# Side-chain changes in a minibinder against a bacterial DUF6892 protein

Target, a bacterial DUF6892 domain-containing protein, possibly a single domain of it: MRYPLTISYYPEIKHERQKSNPKVVQEKYLRFDNLNFKLAIIQVLMYDLEVLRPAFDIFDFSEEFSELDIDTESTELVEPALEYFKNLQISQKYASLVKEIDMDGGNEIFMNLIPQWDGEDSIFDLNEVSLAELKQFPNLRQATIMSSNFEQVKETFAAVGVDVELV

Starting design, a 79-residue minibinder: MSNQERMIRIVALLHWIRELRSALRRPDVDRDDVERQLDAAYVIIDELENDLGDDPKVTAMFRGLAISYNELLERFRKQ

The site on the target is largely acidic. From binder helix 1, R18, R21 and R25 reach target D48, E100, D102, D104 and E108. Binder helix 3 runs from target D57, F59 and D60, across the loops containing G105, G106 and P115 to G119, to E165.

All structures and binding effects here are computational predictions, and none was measured. The candidates form a ranked series, each made from the running best and compared with it. Changes always refer to binder residues.

## 1. K57V

K57V is worth a look, because it is predicted to impair binding severely. Binder K57 forms salt bridges with target D57 and D60 and lies against F59. With valine, the binder cannot be placed reliably on the target, probably because a short, uncharged side chain cannot pair with either aspartate. The starting design remains the running best.

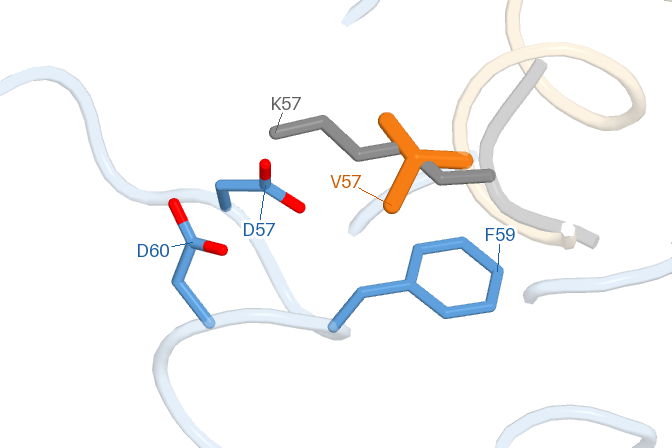
K57V laid onto the earlier pose, with the old side chain in gray, the new one in orange and target D57, F59 and D60 in blue. Each close-up shows one of several predicted models, with close polar atoms joined by dashes; the description keeps to bonds found in a majority of the models.

## 2. S68Y

The S68Y variant is predicted to leave this binder far less able to bind the target. Binder S68 hydrogen-bonds to target D104, whereas the tyrosine variant has no dependable binding arrangement. Tyrosine keeps a hydroxyl, but its ring is probably too large to fit beside this loop.

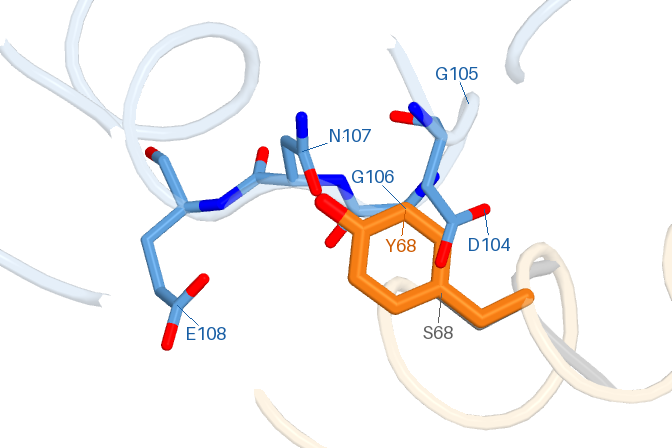
S68Y laid onto the earlier pose, beside target D104 to E108.

## 3. R21K

Relative to the running best, R21K is predicted to favor complex formation. Binder R21 pairs with target D102 and D104, while lysine keeps only the D104 salt bridge. Elsewhere, binder H15 gains a hydrogen bond to target E50, binder R25 moves its hydrogen bond from target T144 to Q142, and binder R75 loses its bridge to target E165. The charge is conserved, and these mixed exchanges do not clearly explain the gain. R21K is carried forward.

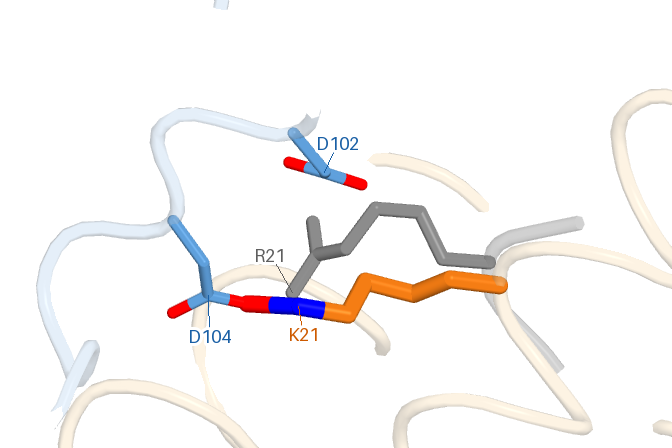
R21K with target D102 and D104.

## 4. R63E

R63E merits attention, because it sharply impairs modelled binding. Binder R63 hydrogen-bonds to the backbone of target P115 and W117 and rests against Q116. The glutamate variant cannot be positioned with confidence. A carboxylate cannot donate hydrogen bonds to backbone carbonyls, and the acidic surface probably repels it as well.

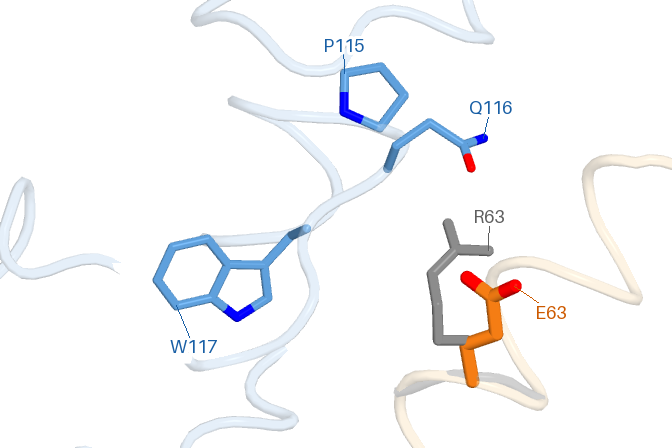
R63E laid onto the earlier pose, near target P115, Q116 and W117.

## 5. K21F and K57H

The variant with K21F and K57H is expected to be much less able to bind the target. The binder's lysines had bridged to target D104, D57 and D60. It now sits differently: F21 has no lasting partner, and H57 meets target Q89 and the backbone of N87. Losing positive charge plausibly unseats the binder, though the two effects cannot be separated.

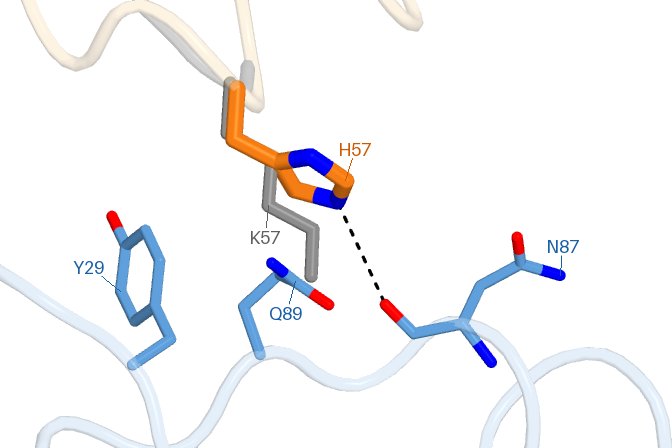
K57H with the old binder laid onto the new pose, near target Y29, N87 and Q89.

## 6. S68D

Compared with the running best, S68D strongly disfavors the computed complex. The hydrogen bond from binder S68 to target D104 gives way to an uncertain placement of the whole binder. Aspartate is much smaller than tyrosine, but probably repels D104. Together, the two substitutions suggest a position suited to something both small and neutral.

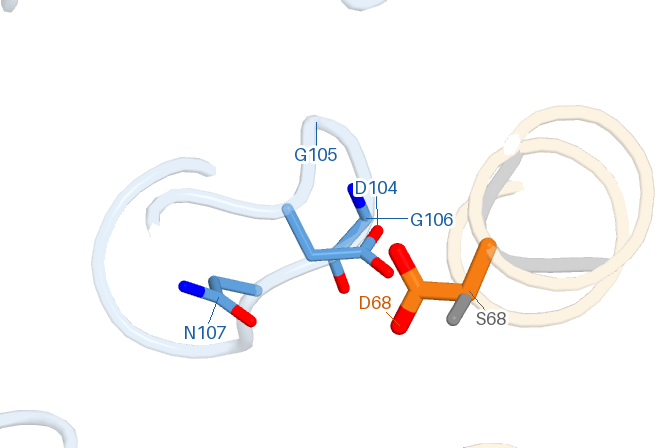
S68D laid onto the earlier pose, beside target D104 to N107.

## 7. K21H

K21H deserves a look, because it is predicted to weaken binding greatly. Binder K21 forms a salt bridge with target D104, and with histidine no trustworthy complex emerges. Histidine is shorter than lysine or arginine and mostly uncharged at neutral pH, so the position appears to need both reach and charge.

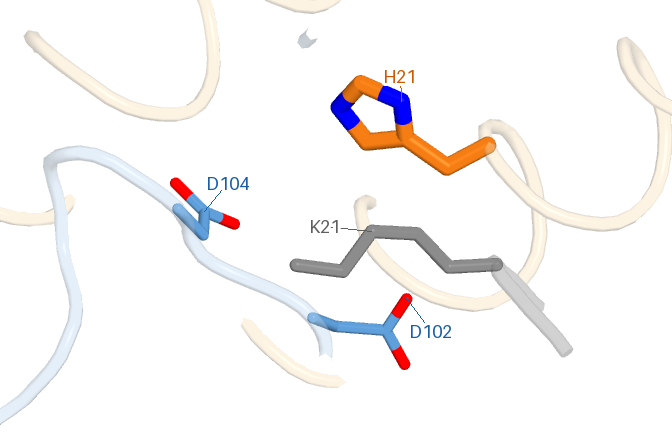
K21H with target D102 and D104.

## 8. I67G

The I67G variant is modelled as less able to bind the target. Binder I67 lies against target G105, G106 and D118. Glycine keeps no consistent contact, and the binder adopts another orientation. Removing the side chain probably costs packing against these loops and may also loosen helix 3.

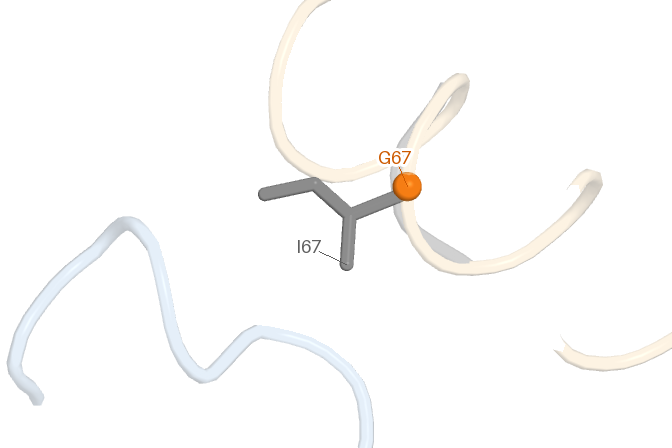
I67G with the old binder laid onto the new pose and no target residue close enough to draw.

## 9. K57Y

Relative to the running best, K57Y is predicted to disfavor complex formation strongly. Tyrosine could in principle replace the contact of binder K57 with target F59, but not its salt bridges to D57 and D60. As with valine, the binder's placement becomes unreliable, which points to charge as the important feature.

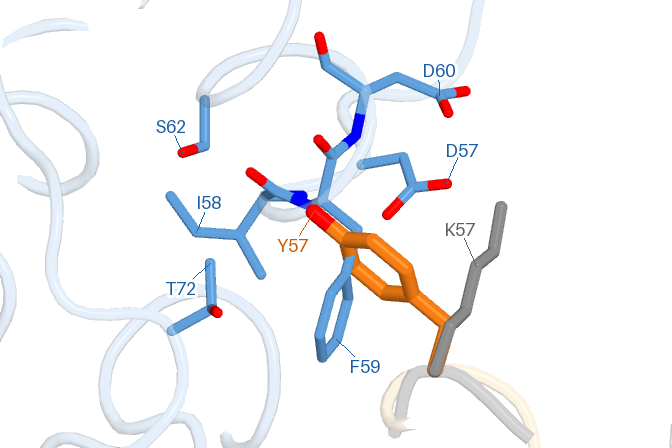
K57Y laid onto the earlier pose, near target D57 to D60, S62 and T72.

## 10. R18Q and K57E

The pairing of R18Q and K57E is of interest, because it severely impairs predicted binding. Binder R18 had bridged to target D48 and E108, and binder K57 to target D57 and D60. No convincing arrangement remains. Charge reversal beside the aspartates could be enough, given the other results at position 57, but neither change is isolated here.

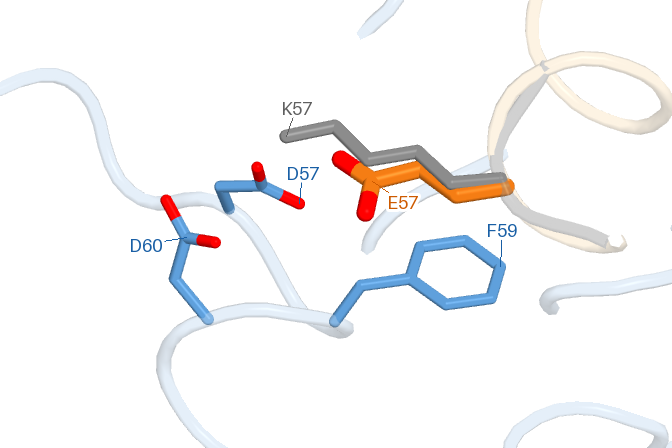
K57E laid onto the earlier pose, near target D57, F59 and D60.

## 11. G64S

The G64S variant is expected to leave this binder about as able to bind the target. Binder G64 only grazes target G106, while serine fits against it. Binder M61 gains contact with target M111, but hydrogen bonds shift elsewhere, with binder R63 trading target W117 for Q116 and binder R25 losing its bond to target Q142. Gains and losses may cancel, and G64S is not kept.

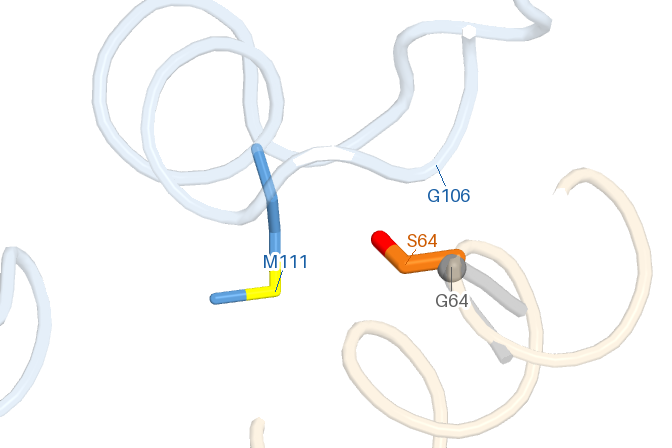
G64S with target G106 and M111.

## 12. K21N and G64H

Against the running best, K21N with G64H is computed to disfavor complex formation heavily. The binder has no well-defined position on the target. Asparagine removes the charge that paired with target D104, and histidine may crowd target G106, which glycine only brushed. Either or both could be responsible.

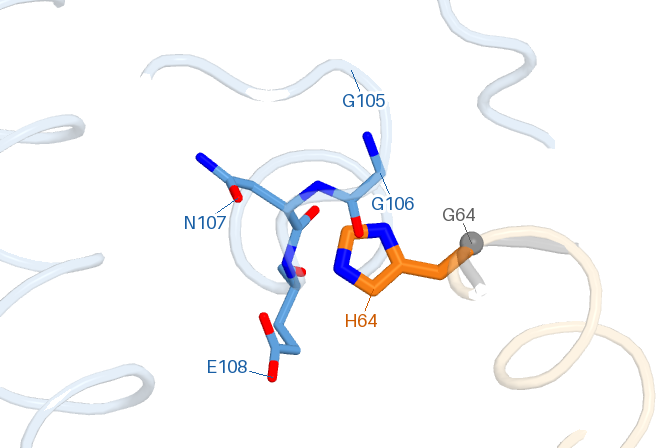
G64H laid onto the earlier pose, beside target G105 to E108.

## 13. H15R and M61R

H15R with M61R is worth examining, because it improves predicted binding. At binder position 15, a hydrogen bond to target E50 becomes a salt bridge. Binder R61 lies against target M111, where methionine had no regular partner, although binder K57 loses its bridge to target D57. Extra positive charge plausibly suits the acidic site, but the credit cannot be divided. Both changes are carried forward.

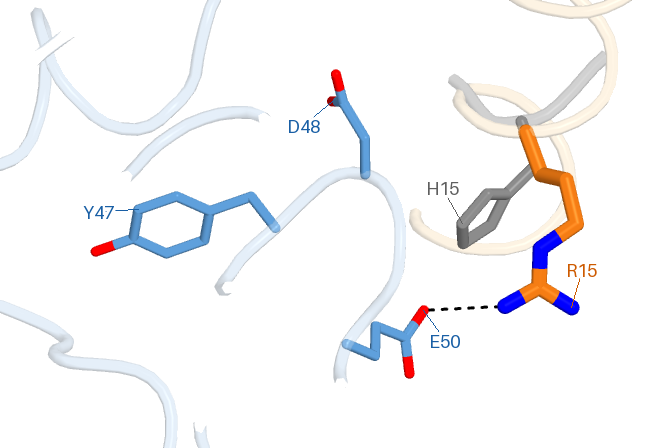
H15R with target Y47, D48 and E50.

## 14. S22T

The S22T variant is predicted to bind about as well as the running best. Binder S22 scarcely reaches target E100, whereas threonine hydrogen-bonds to it. Such a bond may add little because it replaces bonds to water. Serine stays.

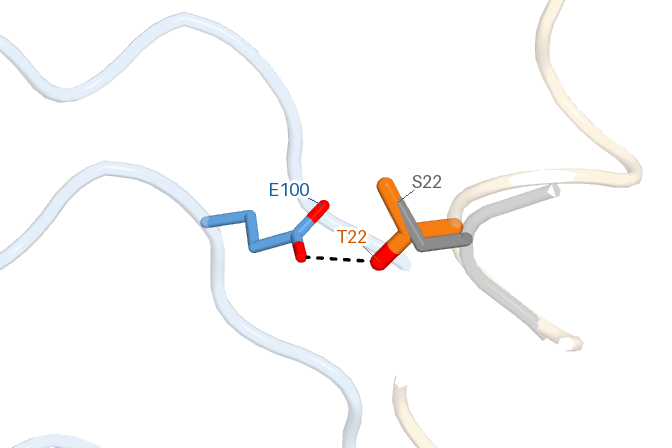
S22T with target E100.

## 15. E71R

Relative to the running best, E71R is expected to disfavor complex formation. Binder E71 sits near the like-charged target D104, but also packs against it and hydrogen-bonds to the backbone of G105. Arginine bonds to the backbone of target G119 instead, while binder K21 gains a bridge to target D102. The original loop contacts apparently outweigh the relief of repulsion, and E71 is retained.

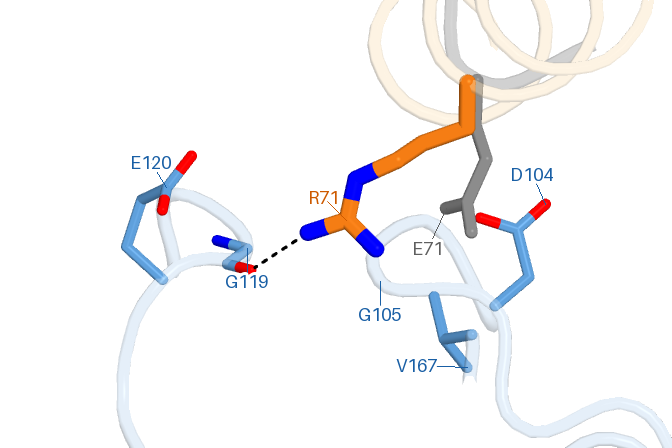
E71R with target D104, G105, G119, E120 and V167.

## 16. A60M

A60M merits a look, because it improves modelled binding. Binder A60 touches only target F59, whereas methionine reaches I58, F59, M111 and P115. The longer, flexible side chain probably fills a hydrophobic patch that alanine leaves mostly uncovered. Nearby, binder R63 and I67 gain packing with target M111 and W117, respectively. The improvement comes despite lost salt bridges from binder R15 to target E50 and from binder R18 to target E108. A60M is carried forward.

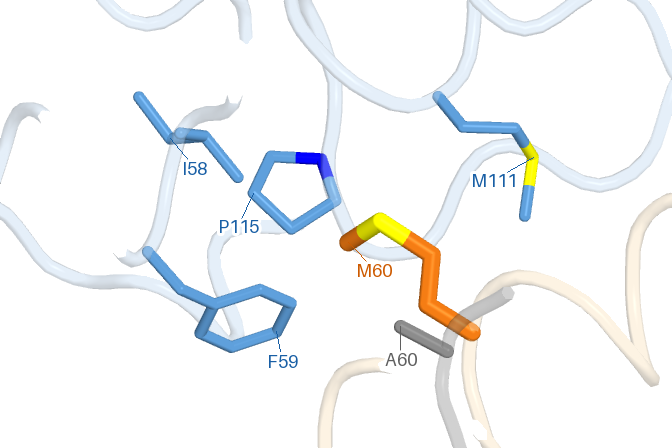
A60M with target I58, F59, M111 and P115.

## 17. I67M and R75W

The variant with I67M and R75W is predicted to be less able to bind the target. At binder position 67, methionine keeps the contacts with target G105 and D118 but loses G106 and W117. Binder R75, which again bridges to target E165 in the running best, becomes a tryptophan without a stable partner. Either loss could explain the decline, and neither change is kept.

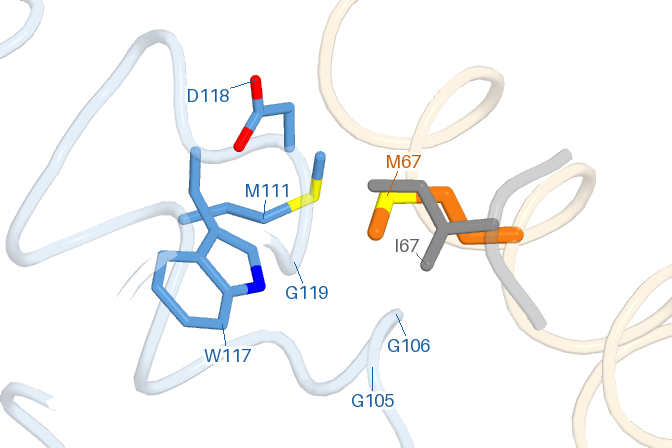
I67M with target G105, G106, M111 and W117 to G119.

## 18. R18N

Compared with the running best, R18N leaves predicted complex formation essentially unaffected. Binder R18 bridges to target D48, while asparagine makes no persistent contact. That salt bridge therefore seems dispensable in this background. The change brings no clear gain and is not adopted.

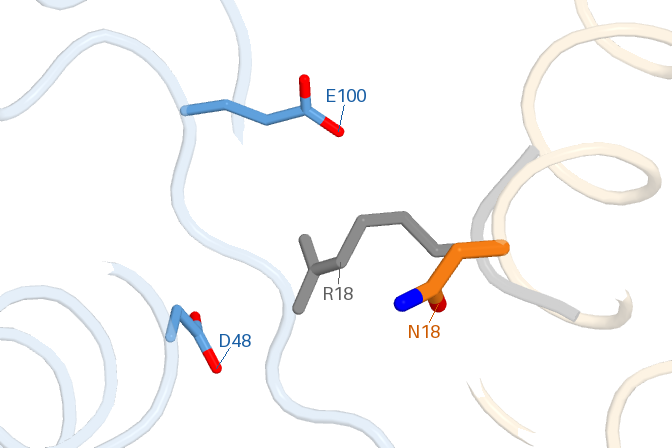
R18N with target D48 and E100.

## The best design and what the target favors

The best design carries H15R, R21K, A60M and M61R. Its predicted binding ranks far above that of the start, and its interface is modelled with confidence.

Final sequence: MSNQERMIRIVALLRWIRELKSALRRPDVDRDDVERQLDAAYVIIDELENDLGDDPKVTMRFRGLAISYNELLERFRKQ

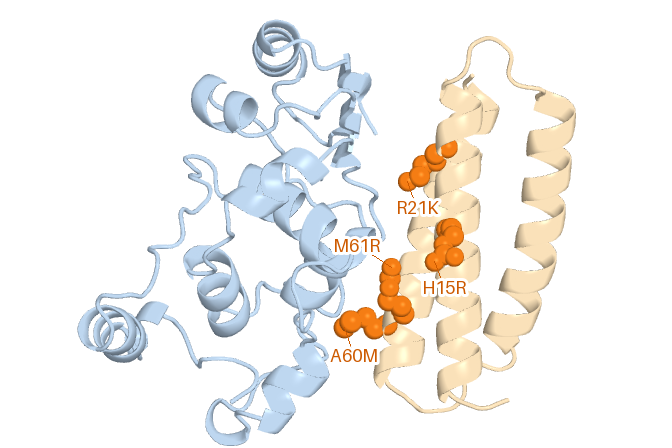
The whole final complex, with the target in pale blue, the binder in pale orange and side chains that differ from the start as orange spheres.

The predictions favor long, positive side chains around a hydrophobic center. The clearest cases are binder K21 at target D102 and D104, binder K57 at target F59 and D60, and binder R63 at the backbone of target P115 and W117. Binder R25, R61 and R75 add final salt bridges to target E100, E108 and E165, respectively, though their separate contributions are untested. The bridge from binder R18 appears to matter little.

In the center, the predictions favor methionine at binder position 60, covering target I58, F59, M111 and P115, and isoleucine at binder position 67, against the neighboring loops. Beside target D104 to G106, they favor glycine or serine at binder position 64, serine at 68 and glutamate at 71.

The changes to avoid, according to these predictions, are loss of positive charge at binder positions 21 and 57, charge reversal at 63, removal of the side chain at 67, and bulk or negative charge at 68. Even on this acidic target, E71R suggests that added positive charge may not repay the loss of a well-placed backbone hydrogen bond.